Q: What surface of the target does the binder cover?

A: The target is a bacterial HNH endonuclease, and the antibody Fv covers its arginine-rich first helix and nearby loops. The structures and binding effects here come from a prediction model, so they are presumably sensible estimates, but none is measured.

Q: These are the starting sequences.

Target: MEAALQRRVWRRADGRCEYCHLPQAGSQAAFEIDHIVARHHHGRTVPGNLALSCAVCNGYKGPNLTGRDPRSGKITPLFHPRRHKWSYHFRYEGGTRIGRTVIGRTTVGVLRINHP

Binder: VH: QVQLLESGGKLVKPGGSLRLSCAASGFTKPALYMIWIRQAPGKGLEWISYIMVYGGKKIYADSLMGRFTISRDNAKNSLYLQMNSLRTEDTAVYYCARESTKKDDETDDVQLYVHWGQGTLVTVSS VL: DIVMTQSPLSLPVTPGEPASISCRSSQSLVDSDGDTYLEWYLQKPGQSPQLLIYLASKRASGVPDRFSGSGSGTDFTLKISRVEAEDAGVYYCMQDFADPLTFGGGTKVEIK

Here is the predicted structure of the unmutated complex.
């Protein structure tokens, strides 16, 4: 991945995980740039398919694009940092991220966003 | 008050070495990227190098021919430039800068600004 | 390397009149998401550069609304609707699309 593209992704994310909004500055592990659609699934290395991710979100997401909404049981797309607005799908309750929608709840569950 | 402050610029002879420092203070958030830019007397701005604060990736202008090394001490919030094999064409004011800072307010619109130090003069002359 | 070409080189302006500065890049500065990685800086006499415009058209915090940026692709313009004495200095465009980061040659705005 070209250094200029990495710089743009980091700047766009303002040093925060784009799935859970955890800041890099408060984390011991370096965040990684995630292909939203995995390269194994022919995801391109372009700004529209990249997101900054903490180790936890990156690890639990893996190649997954969907999960099961814990409330309804429906198979639901995960939050897409380039196509979805974070504040529409999530809110803070103290330090906890609450899923506001089927996508938000599914994403919190699959990525284990509030795991201690 | 946020501040970047360069230091270490002085008169050195060709072939010599010099280390510049840039101290950051008053910022509520650490930088993501820190940059060295220079300006020769009467000339325009020239990018030298940047460092990715997290992960430590370093990028240099080809014109430096491997003579300069950027580094950072995250605990001290400081940026360094080690300059070796100095030449008369390296005479310039050297600025450090943070590439961007976002406000803490959550917004979909990215609000970026760049902070520059006041510069430190390096003179390379026999 | 992306070459940034500014015109004019020097621009004498009467206070209160508009000013316009051009910048051209040797290749497009637009990414696949439509963002344009072009910045404008002002360096006042004896000072370090200060950011005026980012993403081609957005004013940095604290920059007066008499400054505006426009353009896309390869052609960019900085406009000052009513030049004030404090606007004197050298204006630089800079691209942040690709490494190495490159600046234009500068446009010196002088107050007549």
């Amino acid at each position: 991945m070209e250094a200029a593209l990495q710089r743009r992704v980091w700047r766009r994310a303002d040093g925060r995980c784009e799935y859970c909004h955890l800041p890099q500055a408060g984390s011991q592990a370096a965040f990684e740039i995630d292909h939203i659609v995995a390269r194994h699934h022919h995801g391109r290395t372009v700004p529209g398919n990249l997101a900054l991710s903490c180790a936890v979100c990156n690890g639990y997401k893996g190649p997954n694009l969907t999960g099961r909404d814990p409330r309804s049981g429906k198979i639901t797309p995960l939050f897409h940092p380039r196509r979805h607005k974070w504040s529409y799908h999530f809110r803070y309750e103290g330090g906890t991220r609450i899923g506001r929608t089927v996508i938000g709840r599914t994403t919190v569950g699959v990525l284990r966003i509030n795991h201690p | 008050q946020v501040q970047l402050l360069e230091s270490g610029g002085k008169l050195v002879k060709p072939g010599g070495s010099l280390r510049l420092s840039c101290a950051a203070s008053g910022f509520t958030k650490p930088a993501l990227y820190m940059i060295w830019i220079r300006q020769a007397p009467g000339k325009g701005l020239e990018w030298i190098s940047y460092i990715m604060v997290y992960g430590g990736k370093k990028i240099y202008a080809d014109s430096l021919m491997g003579r300069f090394t950027i580094s950072r001490d995250n605990a001290k919030n400081s940026l360094y430039l080690q300059m070796n094999s100095l030449r008369t064409e390296d005479t310039a004011v050297y600025y450090c800068a943070r590439e961007s800072t976002k406000k803490d307010d959550e917004t979909d619109d990215v609000q970026l600004y760049v902070h520059w130090g006041q510069g430190t003069l390096v003179t390379v002359s026999s | 390397d992306i070459v940034m070409t500014q015109s004019p080189l020097s621009l004498p302006v009467t206070p209160g009149e508009p000013a316009s500065i051009s910048c051209r890049s040797s290749q497009s500065l637009v990414d696949s998401d439509g963002d344009t990685y072009l910045e404008w800086y002002l360096q006042k006499p004896g000072q370090s550069p200060q950011l005026l415009i980012y993403l081609a058209s957005k004013r940095a915090s604290g920059v007066p609304d008499r400054f505006s940026g426009s353009g896309s692709g390869t052609d960019f313009t900085l406009k000052i609707s009513r030049v004030e004495a404090e606007d004197a200095g050298v204006y630089y465009c800079m691209q942040d699309f690709a490494d190495p980061l490159t600046f234009g040659g500068g446009t010196k705005v002088e107050i007549k």

How are residues labelled?

A: H: and L: mark the binder's heavy and light chains, each numbered sequentially. Target residues have no prefix.

Q: What do H:K29T and H:Y54F do together? H:Lys29 forms a salt bridge with Asp14, near Arg16, and H:Tyr54 rests against Trp10 and Gln24.

A: Computed binding goes down, and no reliable pose emerges. Losing either the charge pair or the tyrosine hydroxyl could be responsible.

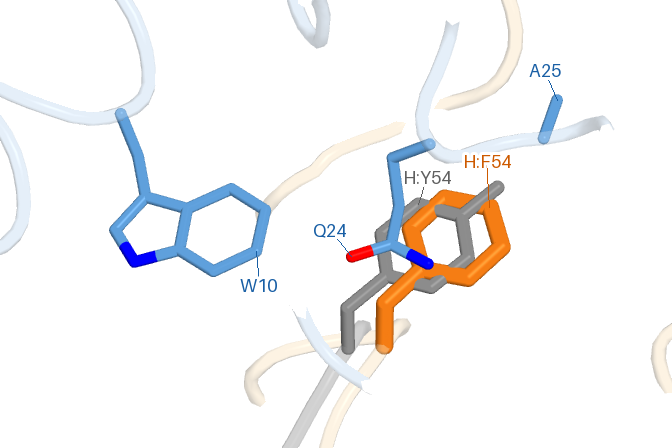
H:Y54F beside Trp10, Gln24 and Ala25, with the old side chain gray, the new one orange and target residues blue. These views use one predicted model apiece and draw its polar contacts as dashes; the discussion ignores those that don't recur across predictions.

Q: And H:M52F with H:S100N? H:Met52 lies against Trp10, while H:Ser100 has no lasting target contact.

A: The pair is predicted to diminish binding sharply. Without a dependable pose, neither substitution can be singled out.

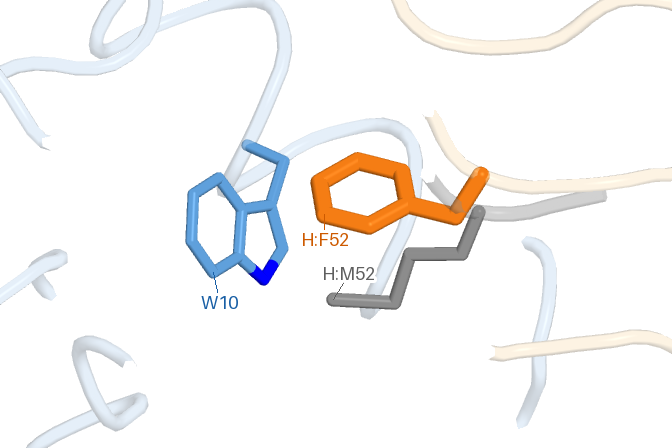
H:M52F next to Trp10.

Q: What about L:S32Q with L:E39D? L:Ser32 grazes Val46 and Pro47, and L:Glu39 pairs with Arg11.

A: Computed binding goes far down, leaving the pose uncertain. The shorter aspartate may not reach Arg11, or glutamine may fit poorly against the loop.

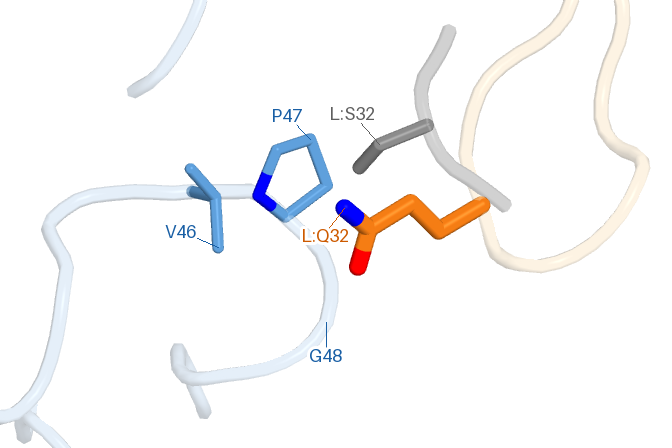
L:S32Q near Val46, Pro47 and Gly48.

Q: How does H:Y33F fare with L:S32D? H:Tyr33 leans on Arg7, and L:Ser32 skims the Val46 loop.

A: This variant is predicted to boost binding and becomes the running best. H:Phe33 contacts Arg7, Trp10 and Arg11, while L:Asp32 touches Val46 and forms a salt bridge with Arg44. The H:Val110 backbone also gains a hydrogen bond to Arg11. Broader ring packing and the added charge pair may both help.

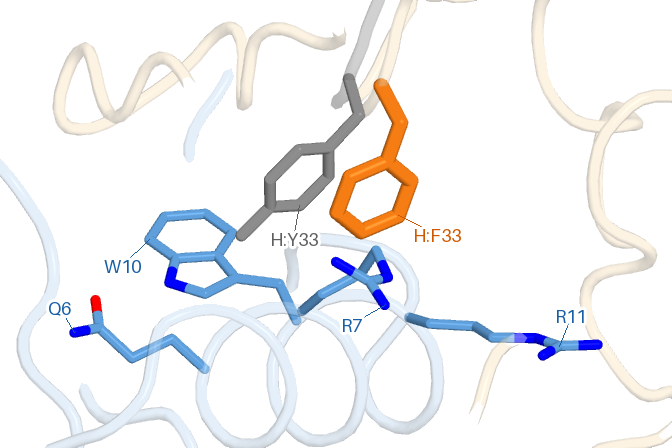
H:Y33F among Gln6, Arg7, Trp10 and Arg11.

Q: On that background, what of H:V110I and L:D99S? Besides its backbone bond, H:Val110 touches Arg11 and Asp14, and L:Asp99 pairs with Arg7.

A: Computed binding goes down. H:Ile110 keeps only its packing against Arg11, and L:Ser99 merely brushes the helix. The lost salt bridge and hydrogen bond are both plausible costs.

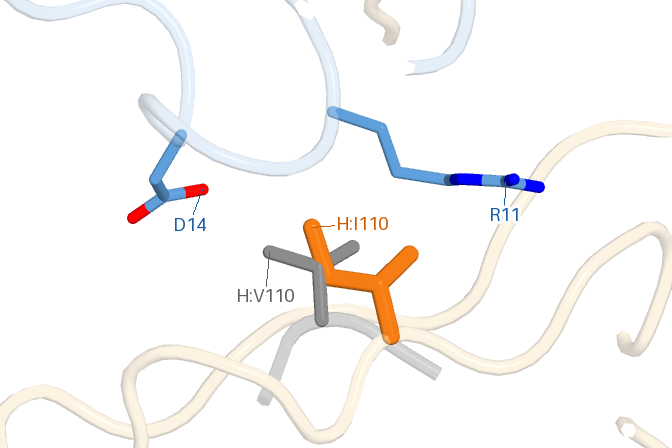
H:V110I beside Arg11 and Asp14.

Q: What does H:M52Y do alone? The methionine now sits against Gln6, Arg7 and Trp10.

A: It is predicted to diminish binding greatly, with no trustworthy pose. Tyrosine's hydroxyl-tipped ring may be hard to accommodate so close to the helix.

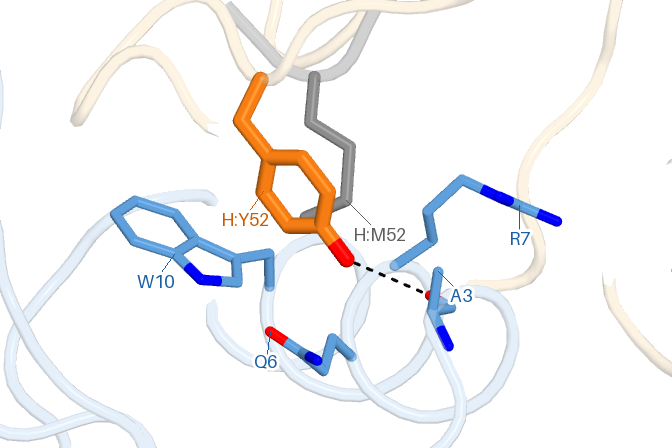
H:M52Y facing Ala3, Gln6, Arg7 and Trp10.

Q: And L:D31T with L:Y54H? L:Asp31 contacts Pro47, and the framework residue L:Tyr54 just reaches Arg11.

A: Computed binding goes down, and the binder shifts. L:Thr31 grazes Glu2, and L:His54 holds no steady contact. L:Asp35 gains a salt bridge with Arg8, but the heavy chain loses contacts with Ala25 and Gln6, so the original residues may help position the Fv.

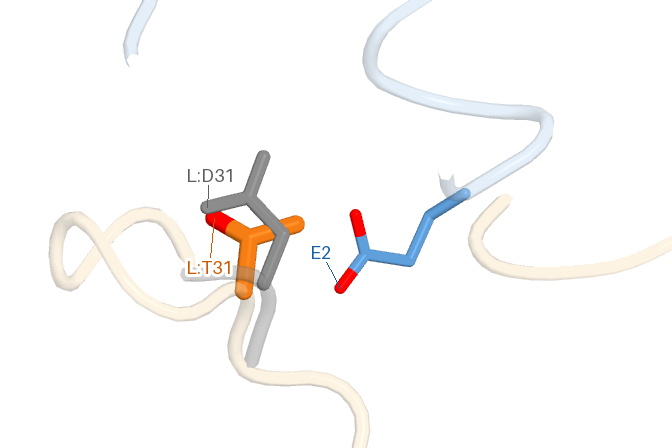
L:D31T near Glu2, with the old binder laid onto the new pose.

Q: What about L:E39W? In the running best, that glutamate only lightly touches Arg11.

A: Computed binding goes down steeply, and no convincing pose remains. Since aspartate also appears here in a variant that fares badly, glutamate's length and charge may both matter.

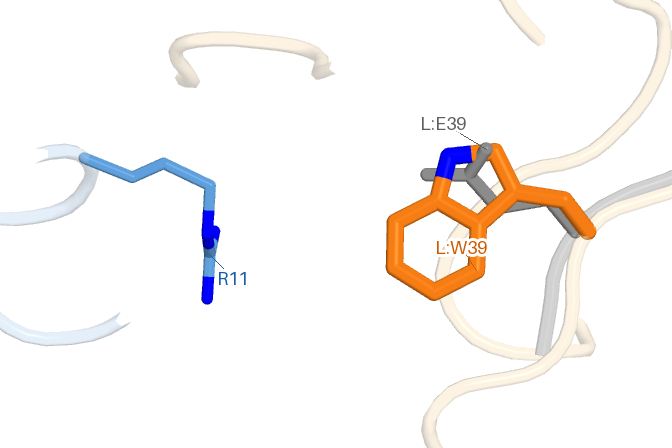
L:E39W beside Arg11.

Q: How does L:D32E compare? The aspartate pairs with Arg44 and touches Val46.

A: The longer acid is predicted to diminish binding. Glutamate keeps both contacts, so they do not explain the result. The H:Val110 backbone bond to Arg11 disappears, perhaps through a small change in seating.

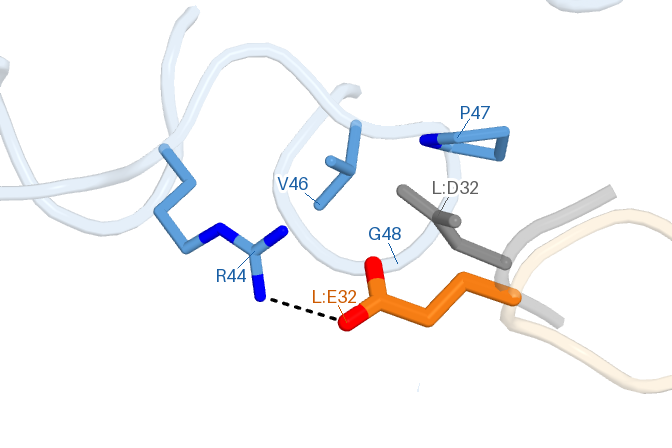
L:D32E with Arg44, Val46, Pro47 and Gly48.

Q: And H:M52L with L:D99L? The old residues supply packing against Gln6, Arg7 and Trp10, and a salt bridge with Arg7, respectively.

A: Computed binding goes far down, without a settled pose. Leucine, like serine, cannot offset Arg7's charge from L:99, and its branched shape may also suit H:52 poorly.

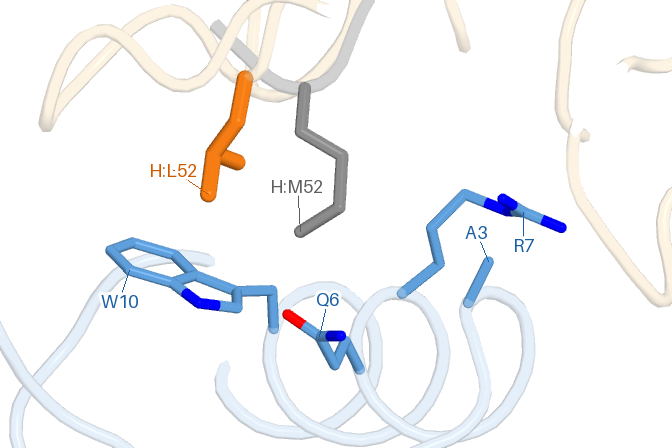
H:M52L facing Ala3, Gln6, Arg7 and Trp10.

Q: What happens with H:Y54N and L:Y37V? H:Tyr54 covers Trp10, Gln24 and Ala25, while L:Tyr37 lies along Arg8.

A: Together they are predicted to diminish binding. H:Asn54 retains only Gln24, L:Val37 loses steady contact, and H:Met52 lets go of Gln6 and Arg7. The smaller side chains probably cannot replace the rings' broad surfaces.

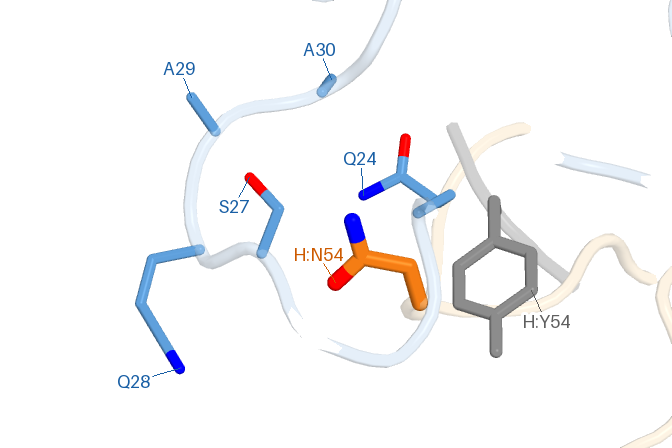
H:Y54N near Gln24, Ser27, Gln28, Ala29 and Ala30, with the old binder laid onto the new pose.

Q: What about H:M52F with H:E99Q? H:Met52 touches Gln6, Arg7 and Trp10, whereas H:Glu99 has no consistent partner on the target.

A: Computed binding goes up substantially, making this the running best. H:Phe52 keeps those contacts and adds Ala3. H:Gln99 hydrogen-bonds to Arg11, and H:Thr101 now touches Arg11 and hydrogen-bonds to Asp14. The ring may cover the helix more fully while the neutral amide helps settle the third heavy-chain loop. Neither earns sole credit, and the earlier drop with H:M52F may reflect its partner substitution or its background.

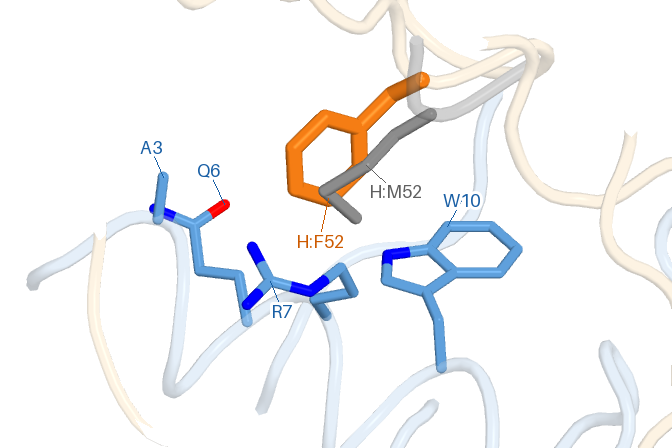
H:M52F against Ala3, Gln6, Arg7 and Trp10.

Q: From there, what do H:P30S and L:D32N do? H:Pro30 now just skims Ala25, as L:Asp32 does Val46 and Pro47.

A: They are predicted to diminish binding markedly. H:Ser30 has no steady contact, L:Asn32 rests on Val46, and both H:Gln99 and H:Thr101 lose their hold on Arg11. Proline's rigidity or aspartate's charge may support the interface from a distance.

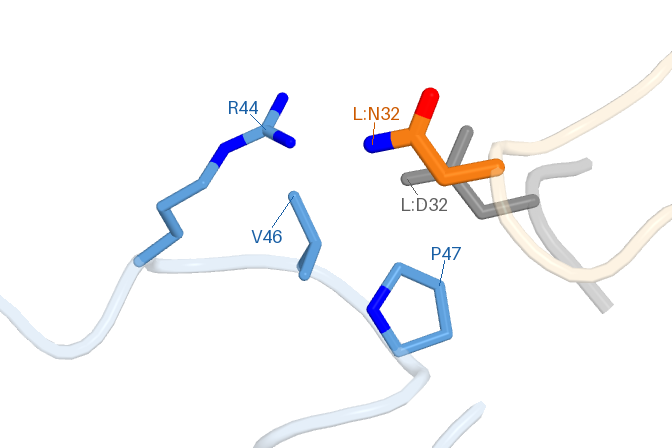
L:D32N near Arg44, Val46 and Pro47.

Q: And H:L112Y? The leucine makes only glancing contact with Arg11.

A: Computed binding goes up, and the variant becomes the running best. Tyrosine both lies against Arg11 and hydrogen-bonds to it, a combination leucine cannot offer and the likely reason for the gain. H:Leu32 and H:Phe33 also close on Arg11, and H:Asp105 pairs with Arg16, although H:Phe33 leaves Trp10.

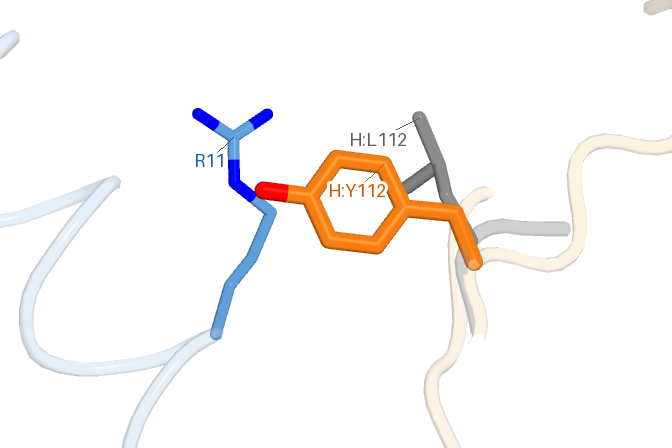
H:L112Y beside Arg11.

Q: Which design is best overall?

A: The one carrying H:Y33F, H:M52F, H:E99Q, H:L112Y and L:S32D. Its interface is confidently modelled, and its computed binding is far above that of the start.

Final binder: VH: QVQLLESGGKLVKPGGSLRLSCAASGFTKPALFMIWIRQAPGKGLEWISYIFVYGGKKIYADSLMGRFTISRDNAKNSLYLQMNSLRTEDTAVYYCARQSTKKDDETDDVQYYVHWGQGTLVTVSS VL: DIVMTQSPLSLPVTPGEPASISCRSSQSLVDDDGDTYLEWYLQKPGQSPQLLIYLASKRASGVPDRFSGSGSGTDFTLKISRVEAEDAGVYYCMQDFADPLTFGGGTKVEIK

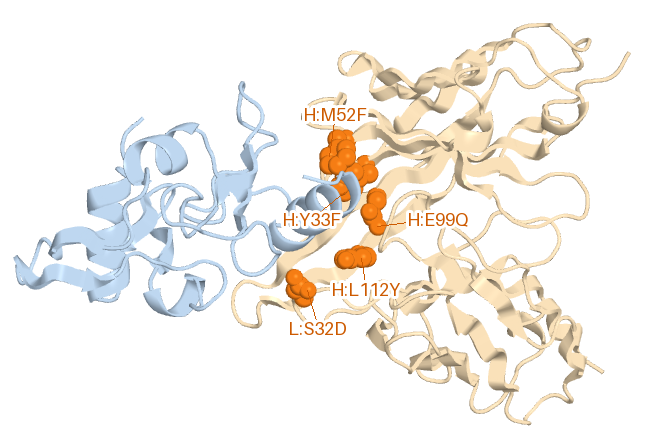
The final complex, with the target pale blue, the binder pale orange and side chains that differ from the start as orange spheres.

Q: What does this target want from a binder?

A: The predictions favor surrounding the helix's arginines with rings and polar partners. Arg11 takes tyrosine at H:112, glutamine at H:99 and aspartate at L:96. Arg7 takes H:Phe33, H:Tyr50 and L:Asp99, while Arg8 takes L:Tyr37, L:Phe97 and L:Asp31. Phenylalanine at H:52 and tyrosine at H:54 cover Trp10. Around the edge, L:Asp33 pairs with Arg12, H:Asp105 with Arg16, and H:Lys29 with Asp14.

Single substitutions argue against tyrosine at H:52, tryptophan at L:39 and glutamate at L:32. Less certainly, because the evidence comes from pairs, the predictions disfavor removing the light chain's acids, shrinking the contacting tyrosines or replacing H:Pro30.